# Antibody Fv variants against a RelE/StbE family toxin

This site asks a binder to cover a small hydrophobic patch on a set of β-strands while accommodating several acidic side chains around it and a lysine on a nearby helix. The target is a RelE/StbE family addiction module toxin from Bacteroidota. All structures and binding outcomes here are computed, and none has been checked by experiment.

Target sequence: MNDIEEQEEHLYELYYATIFKKELKKFKKQAEKIKKILAVVKLLEKGGVSEIPKKMKPHMLIGQYQGCLECHIEGDLLLIWQQDDEEMVIVLERLGSHLELFSK

Starting Fv: VH: QVQLVQSGAEVKKPGSSVKVSCKASGGTSDKFAFSWVRQAPGQGLEYLGWISHQSGDTKYNEKFKGRVTITADKSTSTAYMELSSLRSEDTAVYYCARGFLYPYIMSAPRYWGQGTMVTVSS VL: DVVMTQSPLSLPVTLGQPASISCRSSQSVTDSDGDIHLYWFQQRPGQSPRRLIYKGSSRVSGVPDRFSGSGSGTDFTLKISRVEAEDVGVYYCMQIRQEPFTFGQGTKLEIK

A model of the two together, with the target as the first chain:
């Protein structure tokens, strides 16, 4: 088992909000979207927001999501998370379309 | 970088109380809990309880119910652990520790103080 | 209380050889969502505990890649692929699934 399953260094501990887990399950039969979502989550685990490609438009949120960050995984598929650089923790908060996440 | 600095060693008589302080410095987060853990000489680690920095909510190991009180001063980022009715078996190093705490998520402590030796002897 | 039982309690190892430490819990420390509430700590002689592994298998940043954790439910293992002199100390598993949080008894790793 030489280097086939190398473990990458990562800076952040990942945690999942209950609602995020439910939202992720909505994509369980959409293999390509699950793959893209998990790839972004892995980037966040590795180095946080700085690892997110600029094309995904990572940015701070205001209003109801004050203190969270967001990026566009693809099209109208958004990922919202908290990042605590002191505790080195990321909390994955929400996953979905703009309408789903901002129409409460 | 978060640093936890504890108060100095204490020598106490049986039946008395001890209050150990733990000051967190170098950080600005409020999403954490202070935990207290002790270790008797040559023995393993024993969890005492925790206090939320943000809410002040506490949880205690029931083994110590009625003898341990954990408090905090949010303005100074300082936690305290008071153990009353001391016995010789309470002789231990007392550690404070700090871990992430969000309303529905807790991690095991990441940052640890240097420990405070409390010796209970007649 | 969730009882955490470590094996072995004493582990003499030749430098450069692998080491393996077992931790078994009296109740599952994996919750219904699949989240693992088990952690590993290292305590070097005269030092405070240091968190090595979180959530059963994930290394804390700065922990050498020779340390790995595995397991789920009630059975967990910490492995060191090649023991170095600096690895001497006591290793503890800890669960935070159910209060009171509890540690295993510790495994003392020594170089023979």
């Amino acid at each position: 088992m030489n280097d086939i399953e190398e473990q990458e260094e990562h800076l952040y501990e990942l945690y999942y909000a209950t609602i995020f887990k439910k939202e992720l399950k909505k994509f369980k039969k959409q293999a390509e979207k699950i793959k893209k979502i998990l790839a972004v989550v892995k980037l966040l685990e590795k180095g946080g927001v700085s690892e997110i490609p600029k094309k995904m438009k990572p940015h701070m949120l205001i209003g109801q999501y004050q203190g969270c960050l967001e990026c566009h995984i693809e099209g109208d598929l958004l990922l919202i998370w908290q990042q605590d650089d002191e505790e080195m923790v990321i909390v994955l908060e929400r996953l979905g379309s703009h309408l789903e996440l901002f129409s409460k | 970088q978060v640093q936890l600095v504890q108060s100095g060693a204490e020598v106490k008589k049986p039946g008395s109380s001890v209050k150990v302080s733990c000051k967190a410095s170098g950080g600005t987060s409020d999403k954490f809990a202070f935990s207290w853990v002790r270790q008797a000489p040559g023995q393993g680690l024993e969890y005492l309880g925790w206090i939320s920095h943000q809410s002040g909510d506490t949880k205690y190991n029931e083994k110590f119910k009625g003898r341990v009180t954990i408090t905090a001063d949010k303005s100074t980022s300082t936690a305290y652990m008071e153990l009353s009715s001391l016995r010789s078996e309470d002789t231990a190093v007392y550690y404070c520790a700090r871990g992430f705490l969000y309303p529905y998520i807790m991690s095991a402590p990441r940052y640890w103080g240097q420990g405070t030796m409390v010796t209970v002897s007649s | 209380d969730v009882v955490m039982t470590q094996s072995p309690l004493s582990l003499p190892v030749t430098l450069g050889q692998p080491a393996s430490i077992s931790c078994r819990s009296s109740q599952s420390v994996t919750d219904s969502d699949g989240d693992i509430h088990l952690y590993w700590f290292q305590q070097r002689p005269g030092q405070s505990p240091r968190r090595l592994i979180y959530k059963g298998s994930s290394r804390v940043s700065g922990v050498p890649d020779r340390f790995s954790g595995s397991g789920s439910g009630t059975d967990f293992t910490l492995k060191i692929s090649r023991v170095e002199a600096e690895d001497v100390g006591v290793y503890y598993c800890m669960q935070i699934r159910q209060e009171p949080f509890t540690f295993g008894q510790g495994t003392k790793l020594e170089i023979k």

Binder residues are marked HC (heavy chain) or LC (light chain), and unmarked residues belong to the target. Numbering is sequential along each chain. Each candidate is built on and compared with the incumbent, the best design so far.

1. HC Gln54 to Lys with HC Tyr102 to Asn leaves predicted affinity about the same, and the starting design stays. HC position 54 makes no stable contact in either form. In CDR-H3, HC Tyr102 hydrogen-bonds to Gln82 and Glu93, which the shorter Asn only grazes, so those bonds appear dispensable.

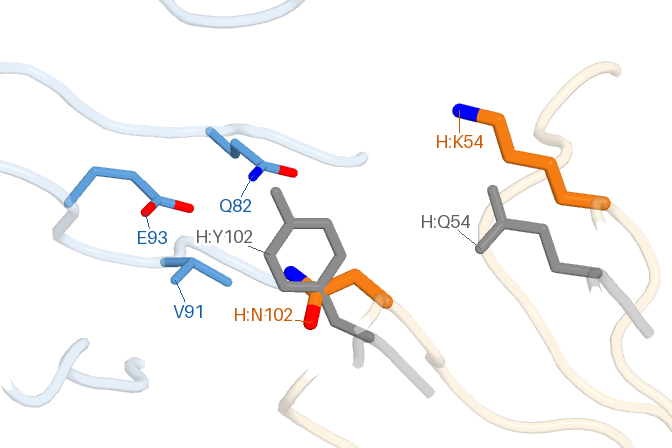
HC Tyr102 to Asn and HC Gln54 to Lys are shown with Gln82, Val91 and Glu93, with old side chains gray, new ones orange and target residues blue. These views use one predicted model apiece and draw its polar contacts as dashes; a bond that most other predictions lack is treated as absent in the text.

2. LC Asp35 to Ile with LC Arg59 to Lys ties with the incumbent in silico and is not kept. The first substitution removes a salt bridge to Lys21, and the second a hydrogen bond to Gln7. LC Asp33 also pairs with Lys21, which may cushion the loss.

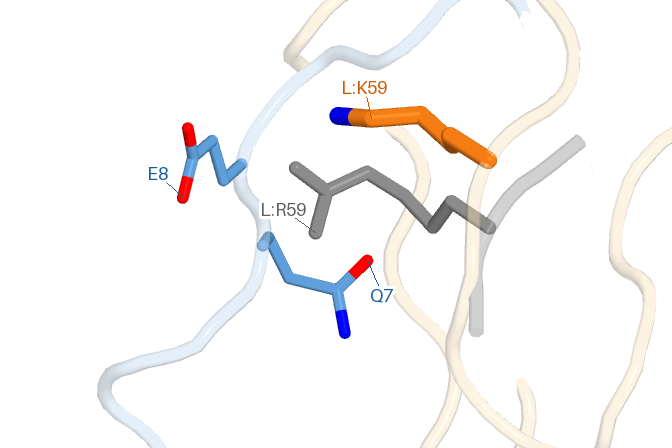
LC Arg59 to Lys is shown with Gln7 and Glu8.

3. HC Lys31 to Asn with HC Ile105 to Phe makes little difference to the prediction, so the incumbent stands. HC Asn31 gains a hydrogen bond to Gln82. HC Phe105 keeps the contacts with Tyr15 and Val91 and adds Tyr16 and Ala17, but the wider coverage brings no net benefit.

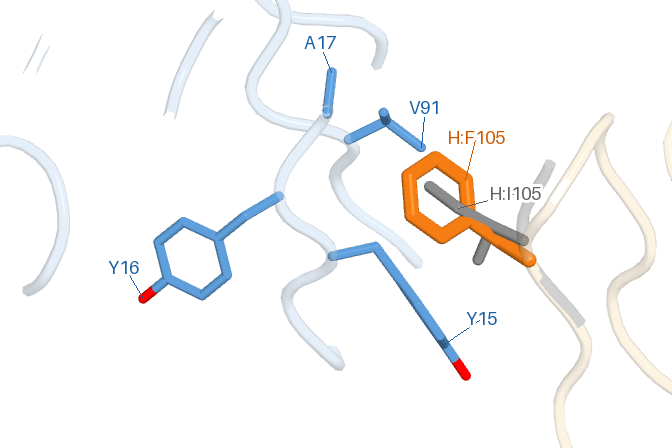
HC Ile105 to Phe is shown with Tyr15, Tyr16, Ala17 and Val91.

4. HC Lys31 to Asn with HC Tyr104 to Glu outperforms the start in silico and becomes the incumbent. HC position 31 stays at the fringe of the interface. HC position 104 trades packing against Ala17 for a hydrogen bond to the helix residue Thr18. A carboxylate is a good acceptor, making this bond a plausible cause, although neither substitution is tested alone.

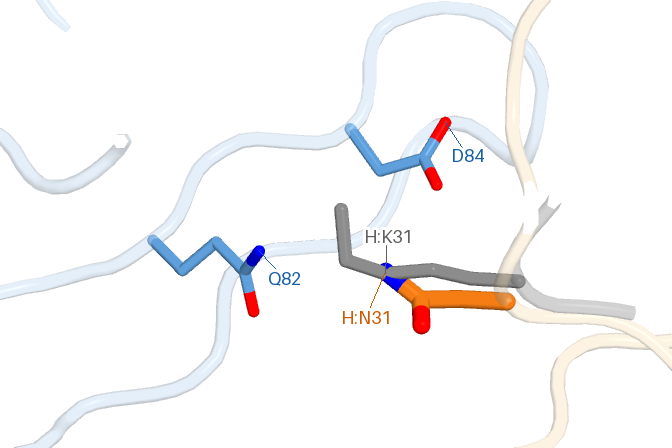
HC Lys31 to Asn is shown with Gln82 and Asp84.

5. With HC Glu104 to Tyr and LC Asp33 to Lys, predicted affinity falls, and both are dropped. HC Tyr104 loses the Thr18 bond and finds no lasting partner. LC Lys33 bonds to Thr18 but gives up the salt bridge to Lys21. Either loss could be responsible.

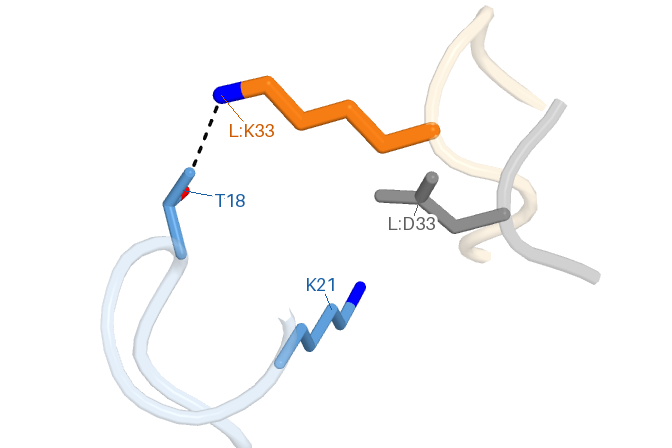
LC Asp33 to Lys is shown with Thr18 and Lys21.

6. HC Thr28 to Gly with LC Lys55 to Asp is level by the score and is set aside. HC position 28 bonds to Glu86 through its backbone, which glycine preserves, and HC Gly27 adds a similar bond. LC Asp55 loses the lysine's hydrogen bond to the Leu14 backbone.

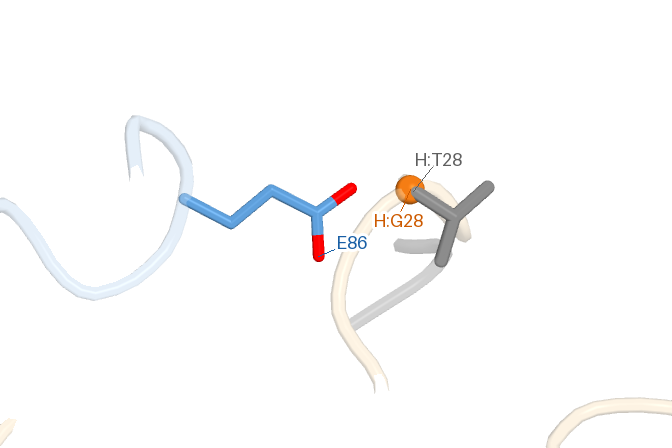
HC Thr28 to Gly is shown with Glu86.

7. HC Phe32 to Tyr with HC Tyr102 to Asn comes out ahead in the prediction, and both are carried forward. Either ring at HC position 32 only brushes Glu87. HC Asn102 keeps a hydrogen bond to Gln82 but sheds the tyrosine's packing and its Glu93 bond. Meanwhile, HC Glu104 settles against Ala17 and HC Tyr111 against Glu87. Since HC Asn102 also appears in the neutral candidate 1, any benefit from it probably depends on its surroundings.

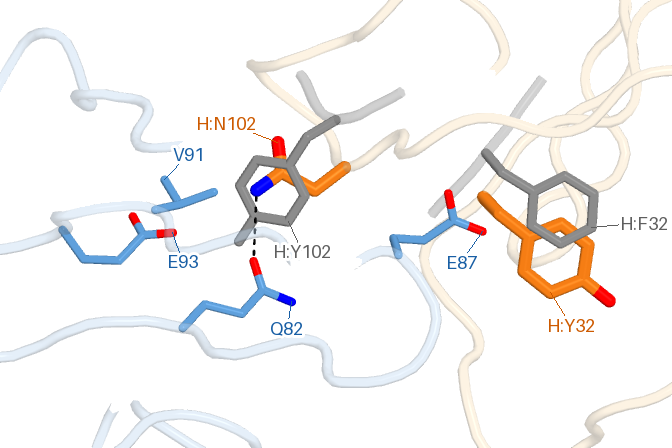
HC Tyr102 to Asn and HC Phe32 to Tyr are shown with Gln82, Glu87, Val91 and Glu93.

8. HC Glu104 to Tyr with HC Tyr111 to Arg underperforms in silico and is discarded. HC Tyr104 lies against Ala17 and Glu93 but lacks the glutamate's bonds to the Thr18 side chain and backbone. HC Arg111 retains the bond to the Glu86 backbone without the ring's packing against Glu86 and Glu87. HC Phe100 also loses its backbone bond to Glu87.

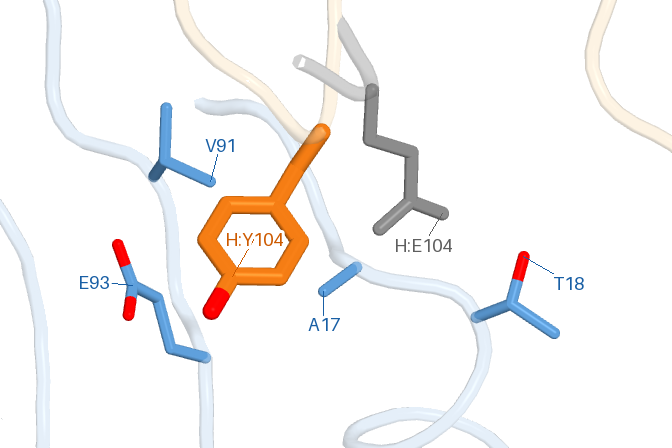
HC Glu104 to Tyr is shown with Ala17, Thr18, Val91 and Glu93.

9. HC Ser107 to Ile with HC Ala108 to Gly leaves predicted binding essentially unchanged, and neither is retained. The isoleucine rests against Tyr15 and Val89, whereas serine only skims Tyr15. HC position 108 stays out of contact. The added packing yields no net gain in this pairing.

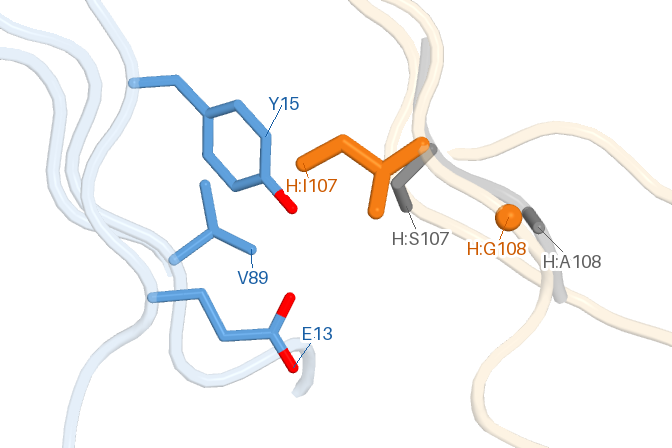
HC Ser107 to Ile and HC Ala108 to Gly are shown with Glu13, Tyr15 and Val89.

10. HC Phe100 to Arg with LC Tyr39 to Phe is predicted to diminish binding sharply and is rejected. Like the phenylalanine, HC Arg100 covers Val89 and Val91, and it adds a salt bridge to Asp84 and a hydrogen bond to Gln82. However, HC Ser29 and HC Asn102 lose their bonds to those same partners. Burying a charge over valines is probably costly too. LC position 39 touches Tyr15 only lightly in either form, though a contribution cannot be excluded.

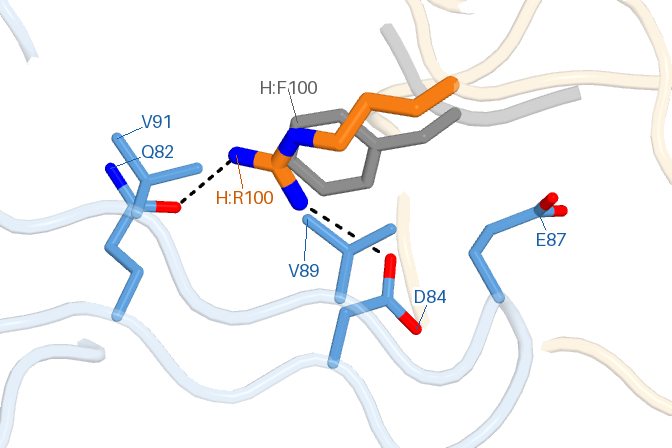
HC Phe100 to Arg is shown with Gln82, Asp84, Glu87, Val89 and Val91.

11. HC Glu104 to Leu with LC Val60 to Tyr is far inferior by the score, so the incumbent holds. The leucine side chain cannot hydrogen-bond, and it leaves Ala17 and Thr18 for Val91 and Glu93. LC Tyr60 makes fuller contact with Glu13. Loss of the HC Glu104 link to Thr18, shared with candidates 5 and 8, is the likelier cause.

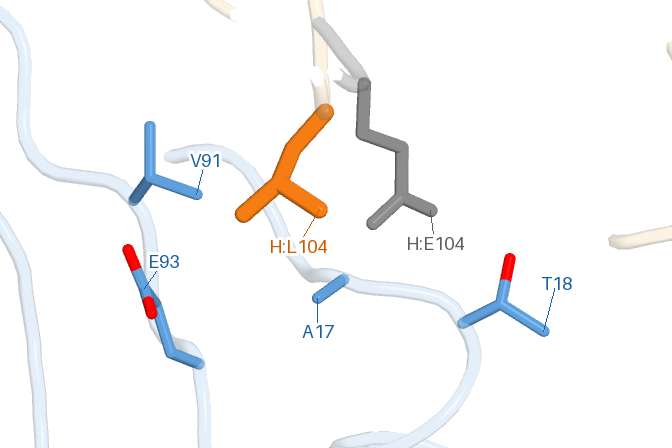
HC Glu104 to Leu is shown with Ala17, Thr18, Val91 and Glu93.

12. HC Gly27 to Lys with HC Ile105 to Ser roughly matches the incumbent in silico and is not adopted. The backbone bond from HC position 27 to Glu86 survives, while HC Ser105 keeps Tyr15 but releases Val91. New hydrogen bonds from HC Ser107 to Glu13 and Tyr15 may offset this and other losses, including the HC Asn102 bond to Gln82.

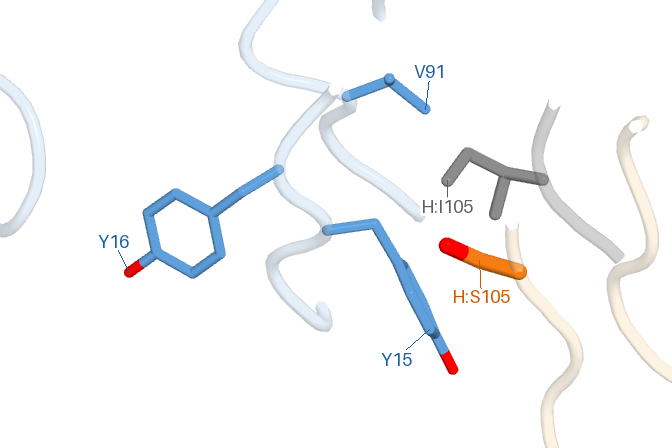
HC Ile105 to Ser is shown with Tyr15, Tyr16 and Val91.

13. With HC Ser107 to Thr alone, predicted affinity rises, giving a new incumbent. A glancing contact with Tyr15 becomes close packing, and LC Tyr39 gains a hydrogen bond to the same residue. Threonine adds a methyl group while keeping a hydroxyl, which may suit this partly polar spot better than the isoleucine of candidate 9.

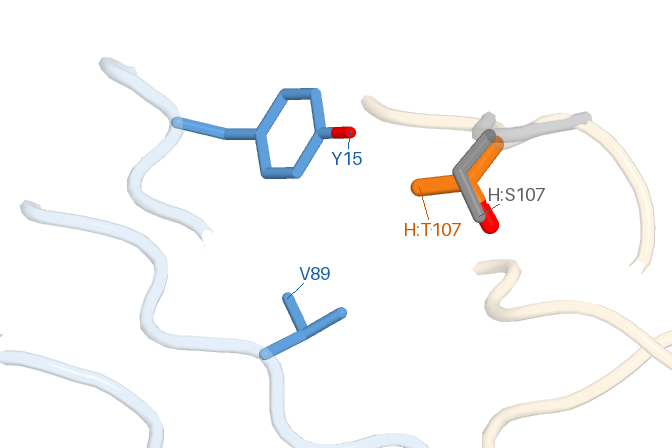
HC Ser107 to Thr is shown with Tyr15 and Val89.

14. HC Gly99 to Tyr comes out behind in the prediction and is dropped. Contact with Glu87 remains marginal, but HC Glu104 loses Ala17 and Thr18 and sits near the like-charged Glu93. The bulky side chain probably acts indirectly by reshaping CDR-H3.

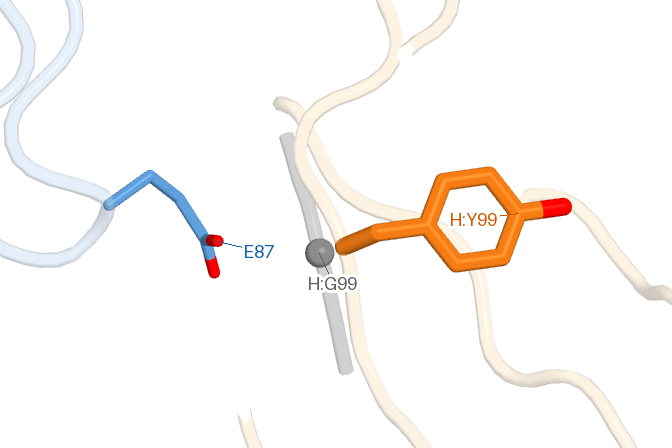
HC Gly99 to Tyr is shown with Glu87.

15. HC Tyr111 to Lys with LC Tyr54 to Glu is predicted to diminish binding, and neither is kept. HC Lys111 forfeits the tyrosine's contacts with Glu86 and Glu87. The framework residue LC Glu54 bonds to Tyr15 but places a negative charge beside Glu13. That target residue loses its salt bridges to HC Arg110 and LC Arg51, although it gains one to LC Lys55.

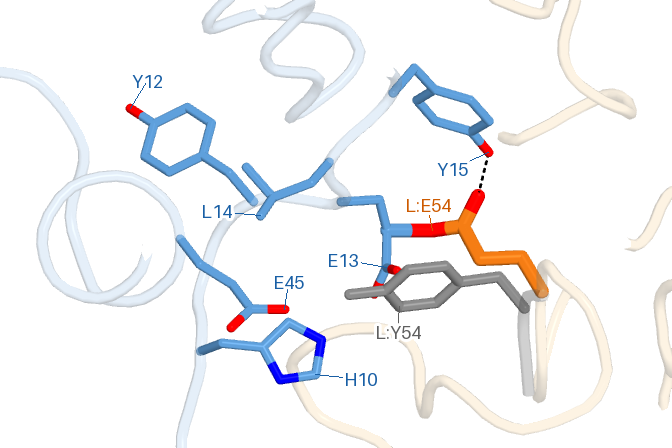
LC Tyr54 to Glu is shown with His10, Tyr12, Glu13, Leu14, Tyr15 and Glu45.

16. HC Gly99 to Arg with LC Ser58 to Asn underperforms in silico, leaving the incumbent in place. Before and after, these positions only graze Glu87 and Gln7, respectively, so the contacts do not explain the result. Together with candidate 14, it suggests that the loop prefers glycine here.

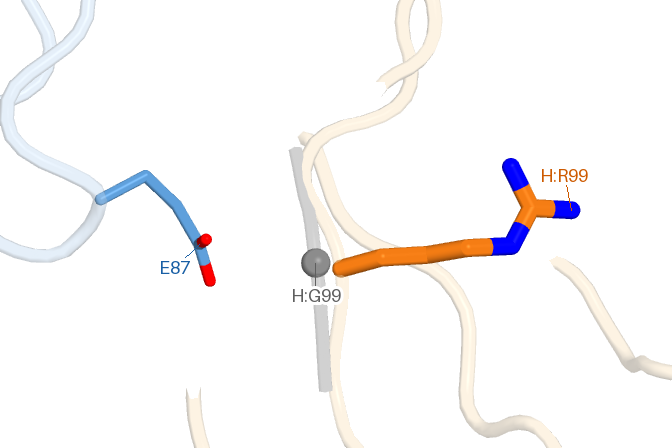
HC Gly99 to Arg is shown with Glu87.

Candidate 13 is the best design overall, far superior to the start by the score and with a confidently predicted interface. It carries HC Lys31 to Asn, HC Phe32 to Tyr, HC Tyr102 to Asn, HC Tyr104 to Glu and HC Ser107 to Thr.

Final Fv: VH: QVQLVQSGAEVKKPGSSVKVSCKASGGTSDNYAFSWVRQAPGQGLEYLGWISHQSGDTKYNEKFKGRVTITADKSTSTAYMELSSLRSEDTAVYYCARGFLNPEIMTAPRYWGQGTMVTVSS VL: DVVMTQSPLSLPVTLGQPASISCRSSQSVTDSDGDIHLYWFQQRPGQSPRRLIYKGSSRVSGVPDRFSGSGSGTDFTLKISRVEAEDVGVYYCMQIRQEPFTFGQGTKLEIK

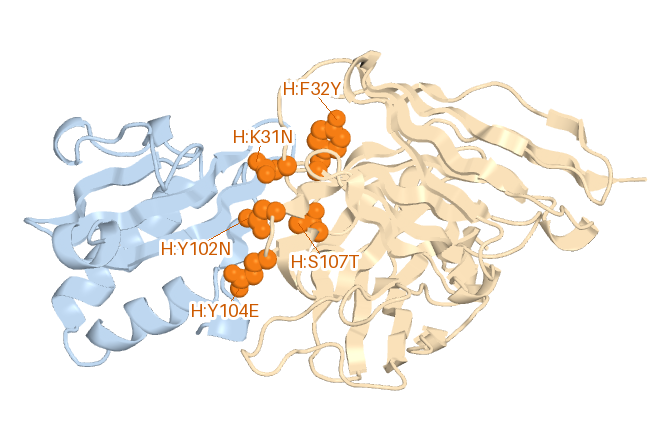
The final complex is shown with the target pale blue, the binder pale orange and side chains that differ from the start as orange spheres.

The predictions favor an interface centered on CDR-H3, though most preferences are inferred from paired substitutions. They point to an aromatic ring at HC position 100 over Val89 and Val91, a carboxylate at HC position 104 reaching Thr18, and threonine at HC position 107 against Tyr15. Around this core, the best model pairs HC Arg98 and HC Tyr111 with Glu86 and Glu87, HC Arg110 and LC Arg51 with Glu13, and LC Asp33 with Lys21. HC positions 27 and 28, which bond through the backbone, tolerate other side chains, as does HC position 105. The predictions argue against a charge over the valine patch, an acid beside Glu13, replacement of HC Glu104, a basic residue in place of HC Tyr111, and bulk at HC Gly99.